# Fitting a nanobody to the surface of YgiN

The site on quinol monooxygenase YgiN, from Alphaproteobacteria, posed a mixed chemical problem. Helices rich in flexible, nonpolar methionine lay beside a strand bearing lysine and aspartate. A binder had to cover greasy side chains while paying for any polar groups it pulled away from water.

Target sequence: MLILMGHITLAPSDVAEFLADTRDFVANTRKLDGCLFYSIAMDDQASGRVLTVERWKDQDALTAHTQRPEMAEVMGKWMGTIKMDIQKYDASNERDLTN

Starting nanobody (VHH): DVQLVESGGGLVQAGGSLRLSCAASGFTVGRAHTYWGRQAPGKGREWVSGILADDYLIAYASSVKGRFTISRDNAKNTLYLQMNNLKPEDTALYYCAKLNKDSDDRDYWGQGTQVTVSS

Structure prediction before any mutation:
């Protein structure tokens, strides 16, 4: 299982448009086979900081996601504007919070 | 020091091809988020294509998708842009860049290489 988490930072004035542009992308991503968790959310408006957290079944699921036409569209618009500080981790032994 | 040196620009007729190179030093190109941008005379900078660390993602601006291909050679620490079916509107100063993680720091970019496409 893969966990991705970190921040996307952009001009504070662009954050609302970025979140709006990614709303449907996030909804569609959550429907993908092998997507276990996917969220892009405001962290701090004043600094233009957006939190992202993802869980993927495996690398193949993540790779299929990154190759989607919708991903290319979003990143074609935003990659030159955003800064990304996101790390990927291997994770195992998932259990309920109380176990 | 991070340094980026572009080459391979020139004058080409519409429909032609060019391959741009970006020699990088001070970082490992395969471990960084890198991109090509361009600036036409009298216009702002335009993002063209990017390749993220460890080949996580490759993306293209809609204006160049299907015509341009970004790639890298980790052994040479070099980023490339193959430009096919060039159009007069592709005329610009082309630069490569390394994305900076910190929002307070500007990205690193080179001096650029001029591409001129004649009709």
């Amino acid at each position: 299982m893969l966990i991705l988490m970190g921040h996307i930072t952009l001009a504070p004035s662009d954050v609302a448009e970025f979140l709006a542009d990614t709303r449907d992308f996030v909804a569609n991503t959550r429907k993908l086979d092998g997507c276990l968790f996917y969220s892009i959310a405001m962290d701090d408006q004043a600094s233009g900081r957006v939190l992202t957290v993802e869980r993927w079944k495996d690398q193949d699921a993540l790779t299929a996601h990154t190759q989607r036409p919708e991903m290319a569209e979003v990143m074609g618009k935003w990659m030159g504007t955003i800064k990304m500080d996101i790390q990927k981790y291997d994770a195992s032994n998932e259990r309920d919070l109380t176990n | 020091d991070v340094q980026l040196v572009e080459s391979g620009g020139g004058l080409v007729q519409a429909g032609g091809s060019l391959r741009l190179s970006c020699a990088a030093s001070g970082f490992t190109v395969g471990r960084a988020h890198t991109y090509w941008g361009r600036q036409a005379p009298g216009k702002g900078r335009e993002w063209v294509s990017g390749i993220l660390a460890d080949d996580y993602l490759i993306a293209y601006a809609s204006s160049v998708k299907g015509r341009f291909t970004i790639s890298r050679d980790n052994a040479k620490n070099t980023l490339y842009l193959q430009m096919n079916n060039l159009k007069p509107e592709d005329t610009a100063l082309y630069y490569c860049a390394k994305l900076n993680k910190d929002s307070d720091d500007r990205d690193y970019w080179g001096q650029g290489t001029q591409v001129t496409v004649s009709s």

Residues were numbered sequentially along each chain, rather than by an antibody scheme. All structures and binding effects were model predictions, and experiments might show something different. Each candidate was made from the running best and compared with it.

## 1. S103T

The binder's S103, in CDR3, rested against target T9. Swapping it for threonine was predicted to be harmless but brought no gain, so the starting design remained the running best. Threonine kept the same contact, and its extra methyl apparently added little.

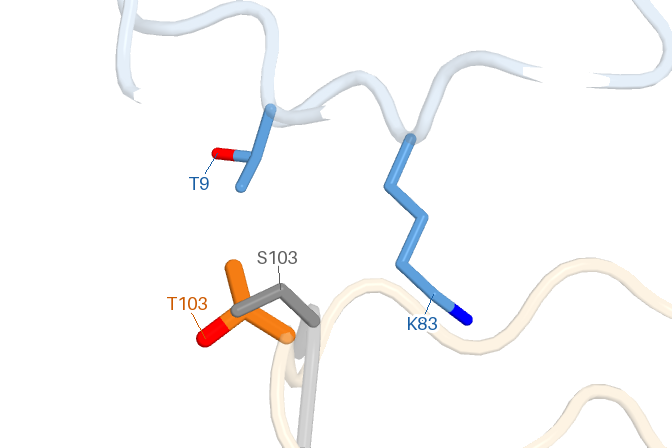
S103T near target T9 and K83, with the old side chain gray, the new one orange and target residues blue. The close-ups each come from a single predicted structure, whose polar contacts are dashed; the description keeps to bonds found in a majority of the models.

## 2. H33W, L52M and N100Y

This candidate changed all three CDRs. H33 had grazed target M84, L52 had lain against target M79 and M84, and N100 had brushed target K83. The combination was predicted to be harmful and was dropped. No reliable binding pose emerged, so contacts could not explain the loss or single out a swap.

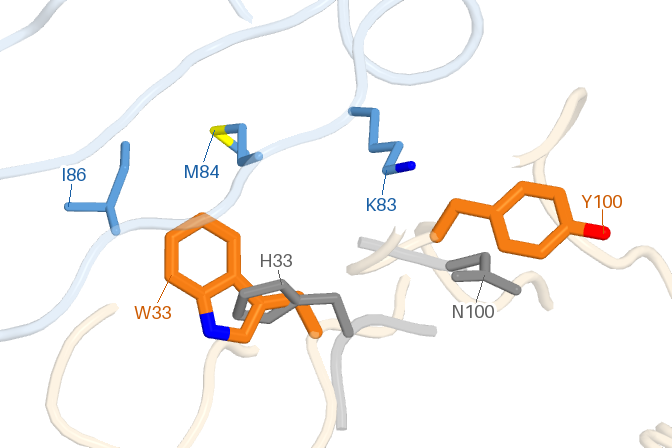
H33W and N100Y with target K83, M84 and I86.

## 3. Y56F

In CDR2, Y56 leaned on target L62 and T66 and made a backbone hydrogen bond to the latter. Removing its hydroxyl was predicted to be helpful, and Y56F entered the running best. Phenylalanine kept both packing contacts, though the hydrogen bond was absent from this model. The spot probably suited a ring with no polar tip to strip of water.

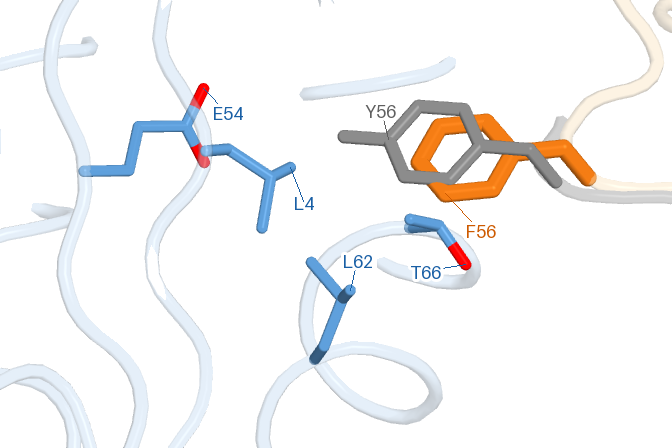
Y56F with target L4, E54, L62 and T66.

## 4. G50L, A59L and K101R

In CDR2, G50 lightly touched target M79, and A59 met target M75 and M79. In CDR3, K101 formed a salt bridge with target D85. Enlarging all three was predicted to be harmful, and the running best stood. The candidate could not be placed with confidence. Leucines may have crowded the methionines, but no swap was isolated.

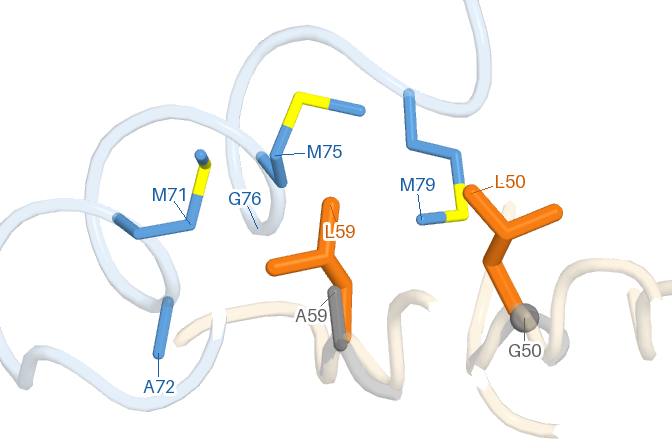
A59L and G50L laid onto the earlier design's pose, with target M71, A72, M75, G76 and M79.

## 5. L57F

L57 of CDR2 nestled among target T66, M71, M75 and M79. Phenylalanine here was predicted to be very harmful and was not kept. The model found no trustworthy pose, perhaps because a broad, rigid ring could not fit where leucine had.

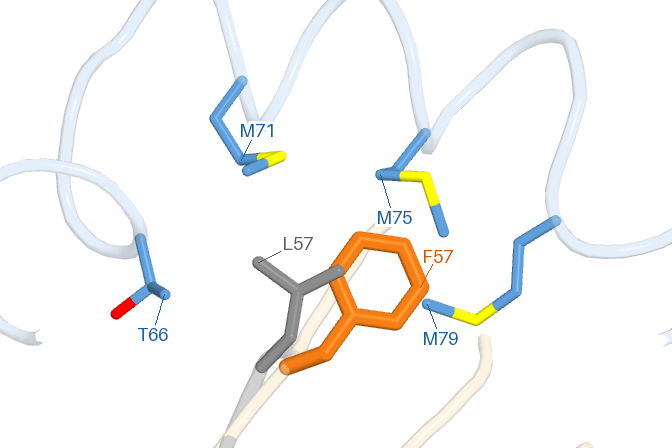
L57F laid onto the earlier design's pose, with target T66, M71, M75 and M79.

## 6. L99Q

L99, in CDR3, made only glancing contact with target I82. The swap to glutamine was predicted to be helpful and joined the running best. Q99 lay against target K83, and its amide plausibly suited the polar surroundings of the strand better than leucine did.

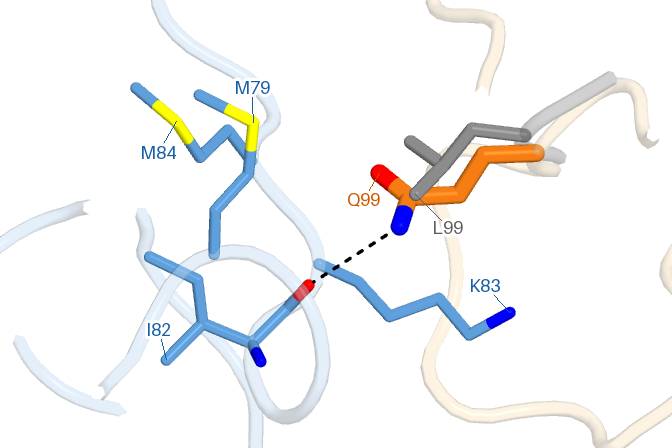
L99Q with target M79, I82, K83 and M84.

## 7. L52I

CDR2's L52, which contacted target M79 and M84, became its isomer isoleucine. The change was predicted to be neutral and was not carried forward. Both contacts survived, although framework W47 lost its contact with target G76. The methionines seemed to accept either branching pattern.

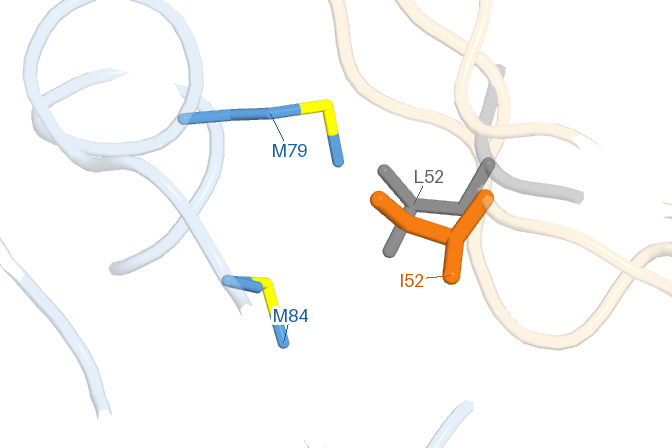
L52I with target M79 and M84.

## 8. F56L

The binder's F56 sat against target L62 and T66. Replacing it with leucine was predicted to be harmful, so phenylalanine stayed. Leucine reached only target T66, suggesting that nonpolar character was insufficient without the ring's reach.

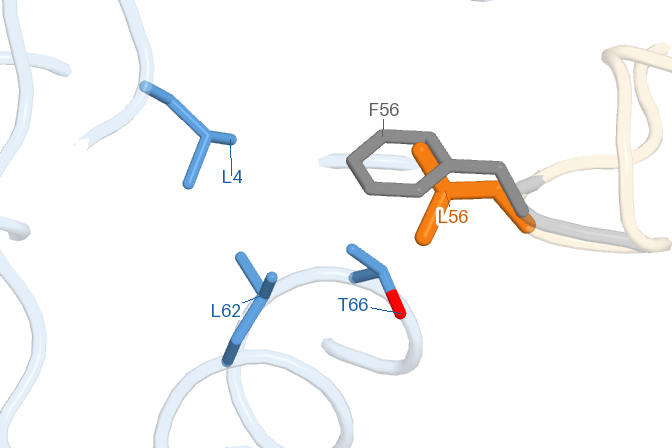
F56L with target L4, L62 and T66.

## 9. I58Q, K101L and R106L

Neither I58 in CDR2 nor R106 in CDR3 had a lasting target contact, and K101 now only skimmed target D85 and Q87. Together the swaps were predicted to be helpful, and all three entered the running best.

Q58 grazed target M79, L101 brushed target K83, M84 and D85, and L106 found no steady partner. The binder's L57 lost target T66. These contacts did not explain the gain. Removing two positive charges from a loop near target K83 may have helped, but no swap could be credited alone.

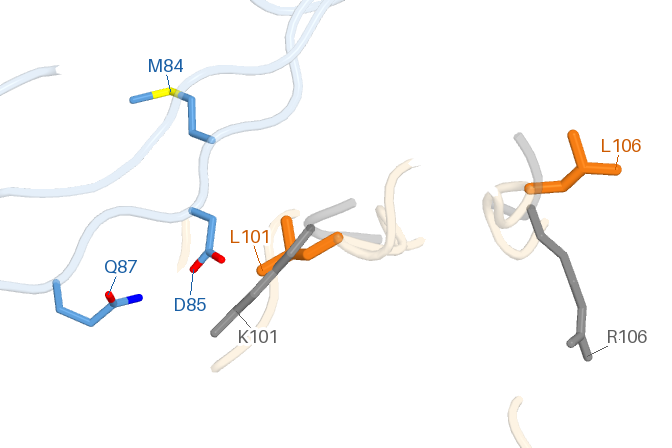
K101L and R106L with target M84, D85 and Q87.

## 10. Q99D, L101H and D107W

Within CDR3, Q99 hydrogen-bonded to the backbone of target I82 and leaned on target K83. L101 skimmed target K83 through D85, and D107 formed a salt bridge with that same lysine. This set was predicted to be harmful and was discarded.

H101 kept the light contacts, while D99 merely grazed target M84 and W107 target I82. The binder's Y35 gained target M79, but its D102 and D105 lost backbone hydrogen bonds to target K83. Disrupted polar pairing along the strand was a likely cost.

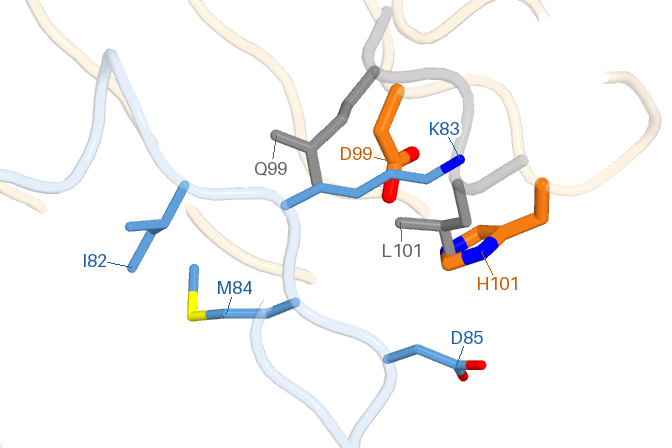
Q99D and L101H with target I82, K83, M84 and D85.

## 11. G30R

G30, in CDR1, had no stable contact with the target. Arginine was predicted to be harmless, with no real benefit, and the running best was unchanged. R30 also found no partner and probably faced solvent.

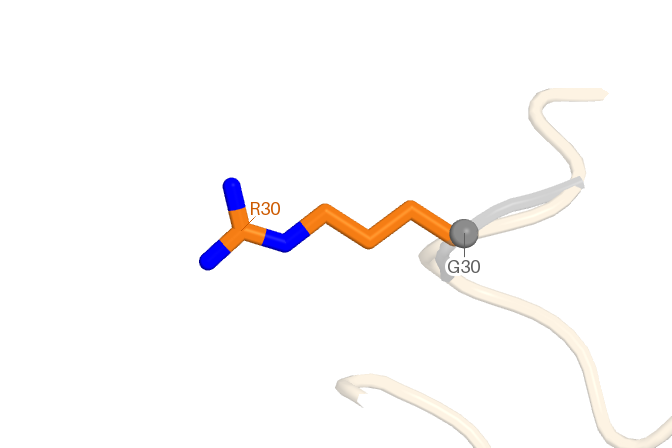
G30R, with no target residue close enough to be drawn.

## 12. G50Y

The binder's G50 only just reached target M79. Installing tyrosine was predicted to be severely harmful, and glycine stayed. The ring met target M75 and M79, but the pose shifted. Binder W47 lost target G80, binder A59 lost target M75, and binder L57 traded target M79 for T66. Glycine had probably left the room that let its neighbours approach the helix.

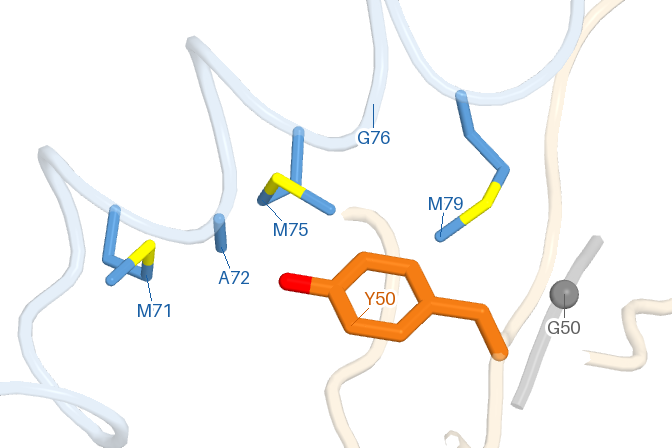
G50Y with target M71, A72, M75, G76 and M79.

## 13. A59V

The methyl of binder A59 touched target M75 and M79. Valine was predicted to be very harmful and was rejected. It kept both contacts, but binder L57 again exchanged target M79 for T66. Target M84 gained a contact from binder H33 and a hydrogen bond to its backbone from binder Q99. The contacts did not account for so large a loss, though a branched side chain may have strained a tight fit.

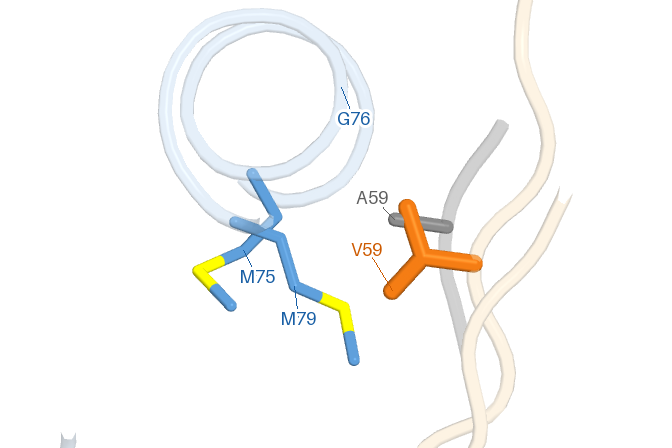
A59V with target M75, G76 and M79.

## 14. F56V

By now the binder's F56 spanned target L4, L62 and T66. Shortening it to valine was predicted to be harmful, leaving the running best as it was. Valine retained only a faint touch on target T66. As with leucine, lost reach was the likely reason.

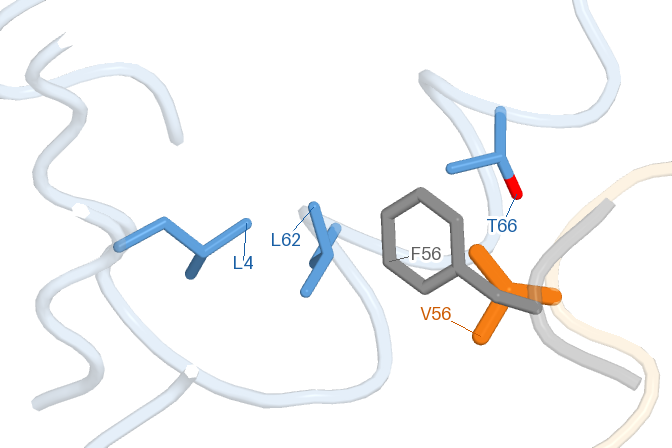
F56V with target L4, L62 and T66.

## 15. L57I, A59L and L101T

Binder L57 and A59 shared target M75 and M79, with L57 also meeting target M71, while binder L101 brushed target K83 through D85. The three swaps were predicted to be highly harmful, and none was kept.

In a shifted pose, I57 grazed target T66, L59 held only target M75, and T101 skimmed target M84. Binder L52 lost target M84, binder F56 lost target L4, and binder D102 lost its backbone hydrogen bond to target K83, although binder Q99 gained one to target M84. Bulk at position 59 was a plausible contributor, given A59V, but was not isolated here.

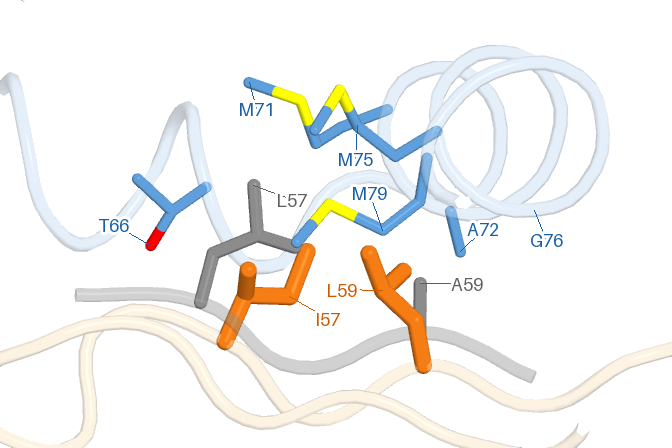
A59L and L57I with target T66, M71, A72, M75, G76 and M79.

## 16. D107Y

D107 of CDR3 held a salt bridge with target K83. Exchanging it for tyrosine was predicted to be very helpful, making this the new running best. Y107 itself only grazed target M79 and G80. Elsewhere, binder Y35 gained target M79, binder L101 settled against target K83, and binder Q99 hydrogen-bonded to the backbone of target M84. Binder D102 lost its backbone bond to target K83.

The benefit seemed indirect, with better seating of neighbours outweighing the salt bridge. Tryptophan had been tried here only alongside other swaps, so its own effect remained unknown.

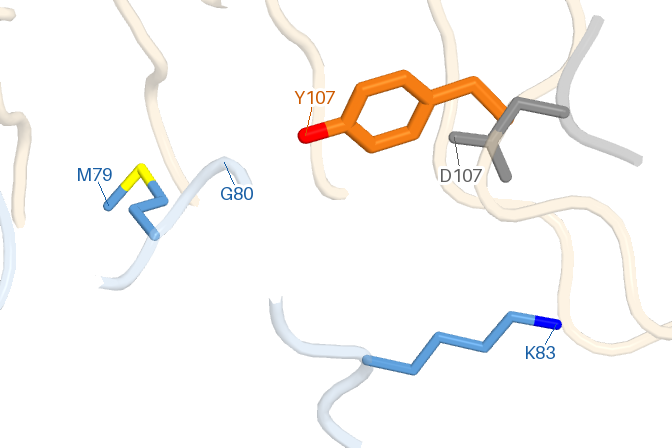
D107Y with target M79, G80 and K83.

## What the predictions favored

The overall best carried Y56F, I58Q, L99Q, K101L, R106L and D107Y. It was predicted to be far better than the start, with a confidently modelled interface.

Final sequence: DVQLVESGGGLVQAGGSLRLSCAASGFTVGRAHTYWGRQAPGKGREWVSGILADDFLQAYASSVKGRFTISRDNAKNTLYLQMNNLKPEDTALYYCAKQNLDSDDLYYWGQGTQVTVSS

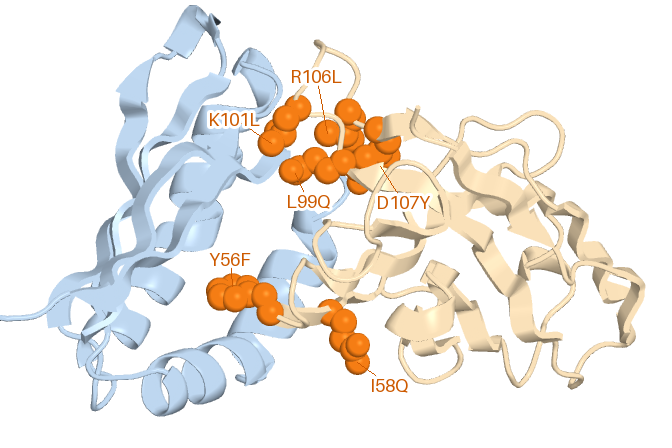
The whole final complex, with the target pale blue, the binder pale orange and side chains that differ from the start as orange spheres.

On the methionine-rich surface, the predictions favored closely fitted nonpolar side chains. The binder did best with phenylalanine at 56, leucine at 57, and leucine or isoleucine at 52, supported by H33, Y35 and framework W47. Glycine at 50 and alanine at 59 apparently let the helix come close.

Along the target strand, the predictions favored glutamine at binder position 99, tyrosine at 107, and leucines at 101 and 106, which were tested only together with glutamine at 58. The binder's N100, S103 and D105 supplied backbone hydrogen bonds to target K83.

The models argued against adding bulk at 50 or 59, placing phenylalanine at 57, shrinking the ring at 56, or keeping a salt bridge for its own sake.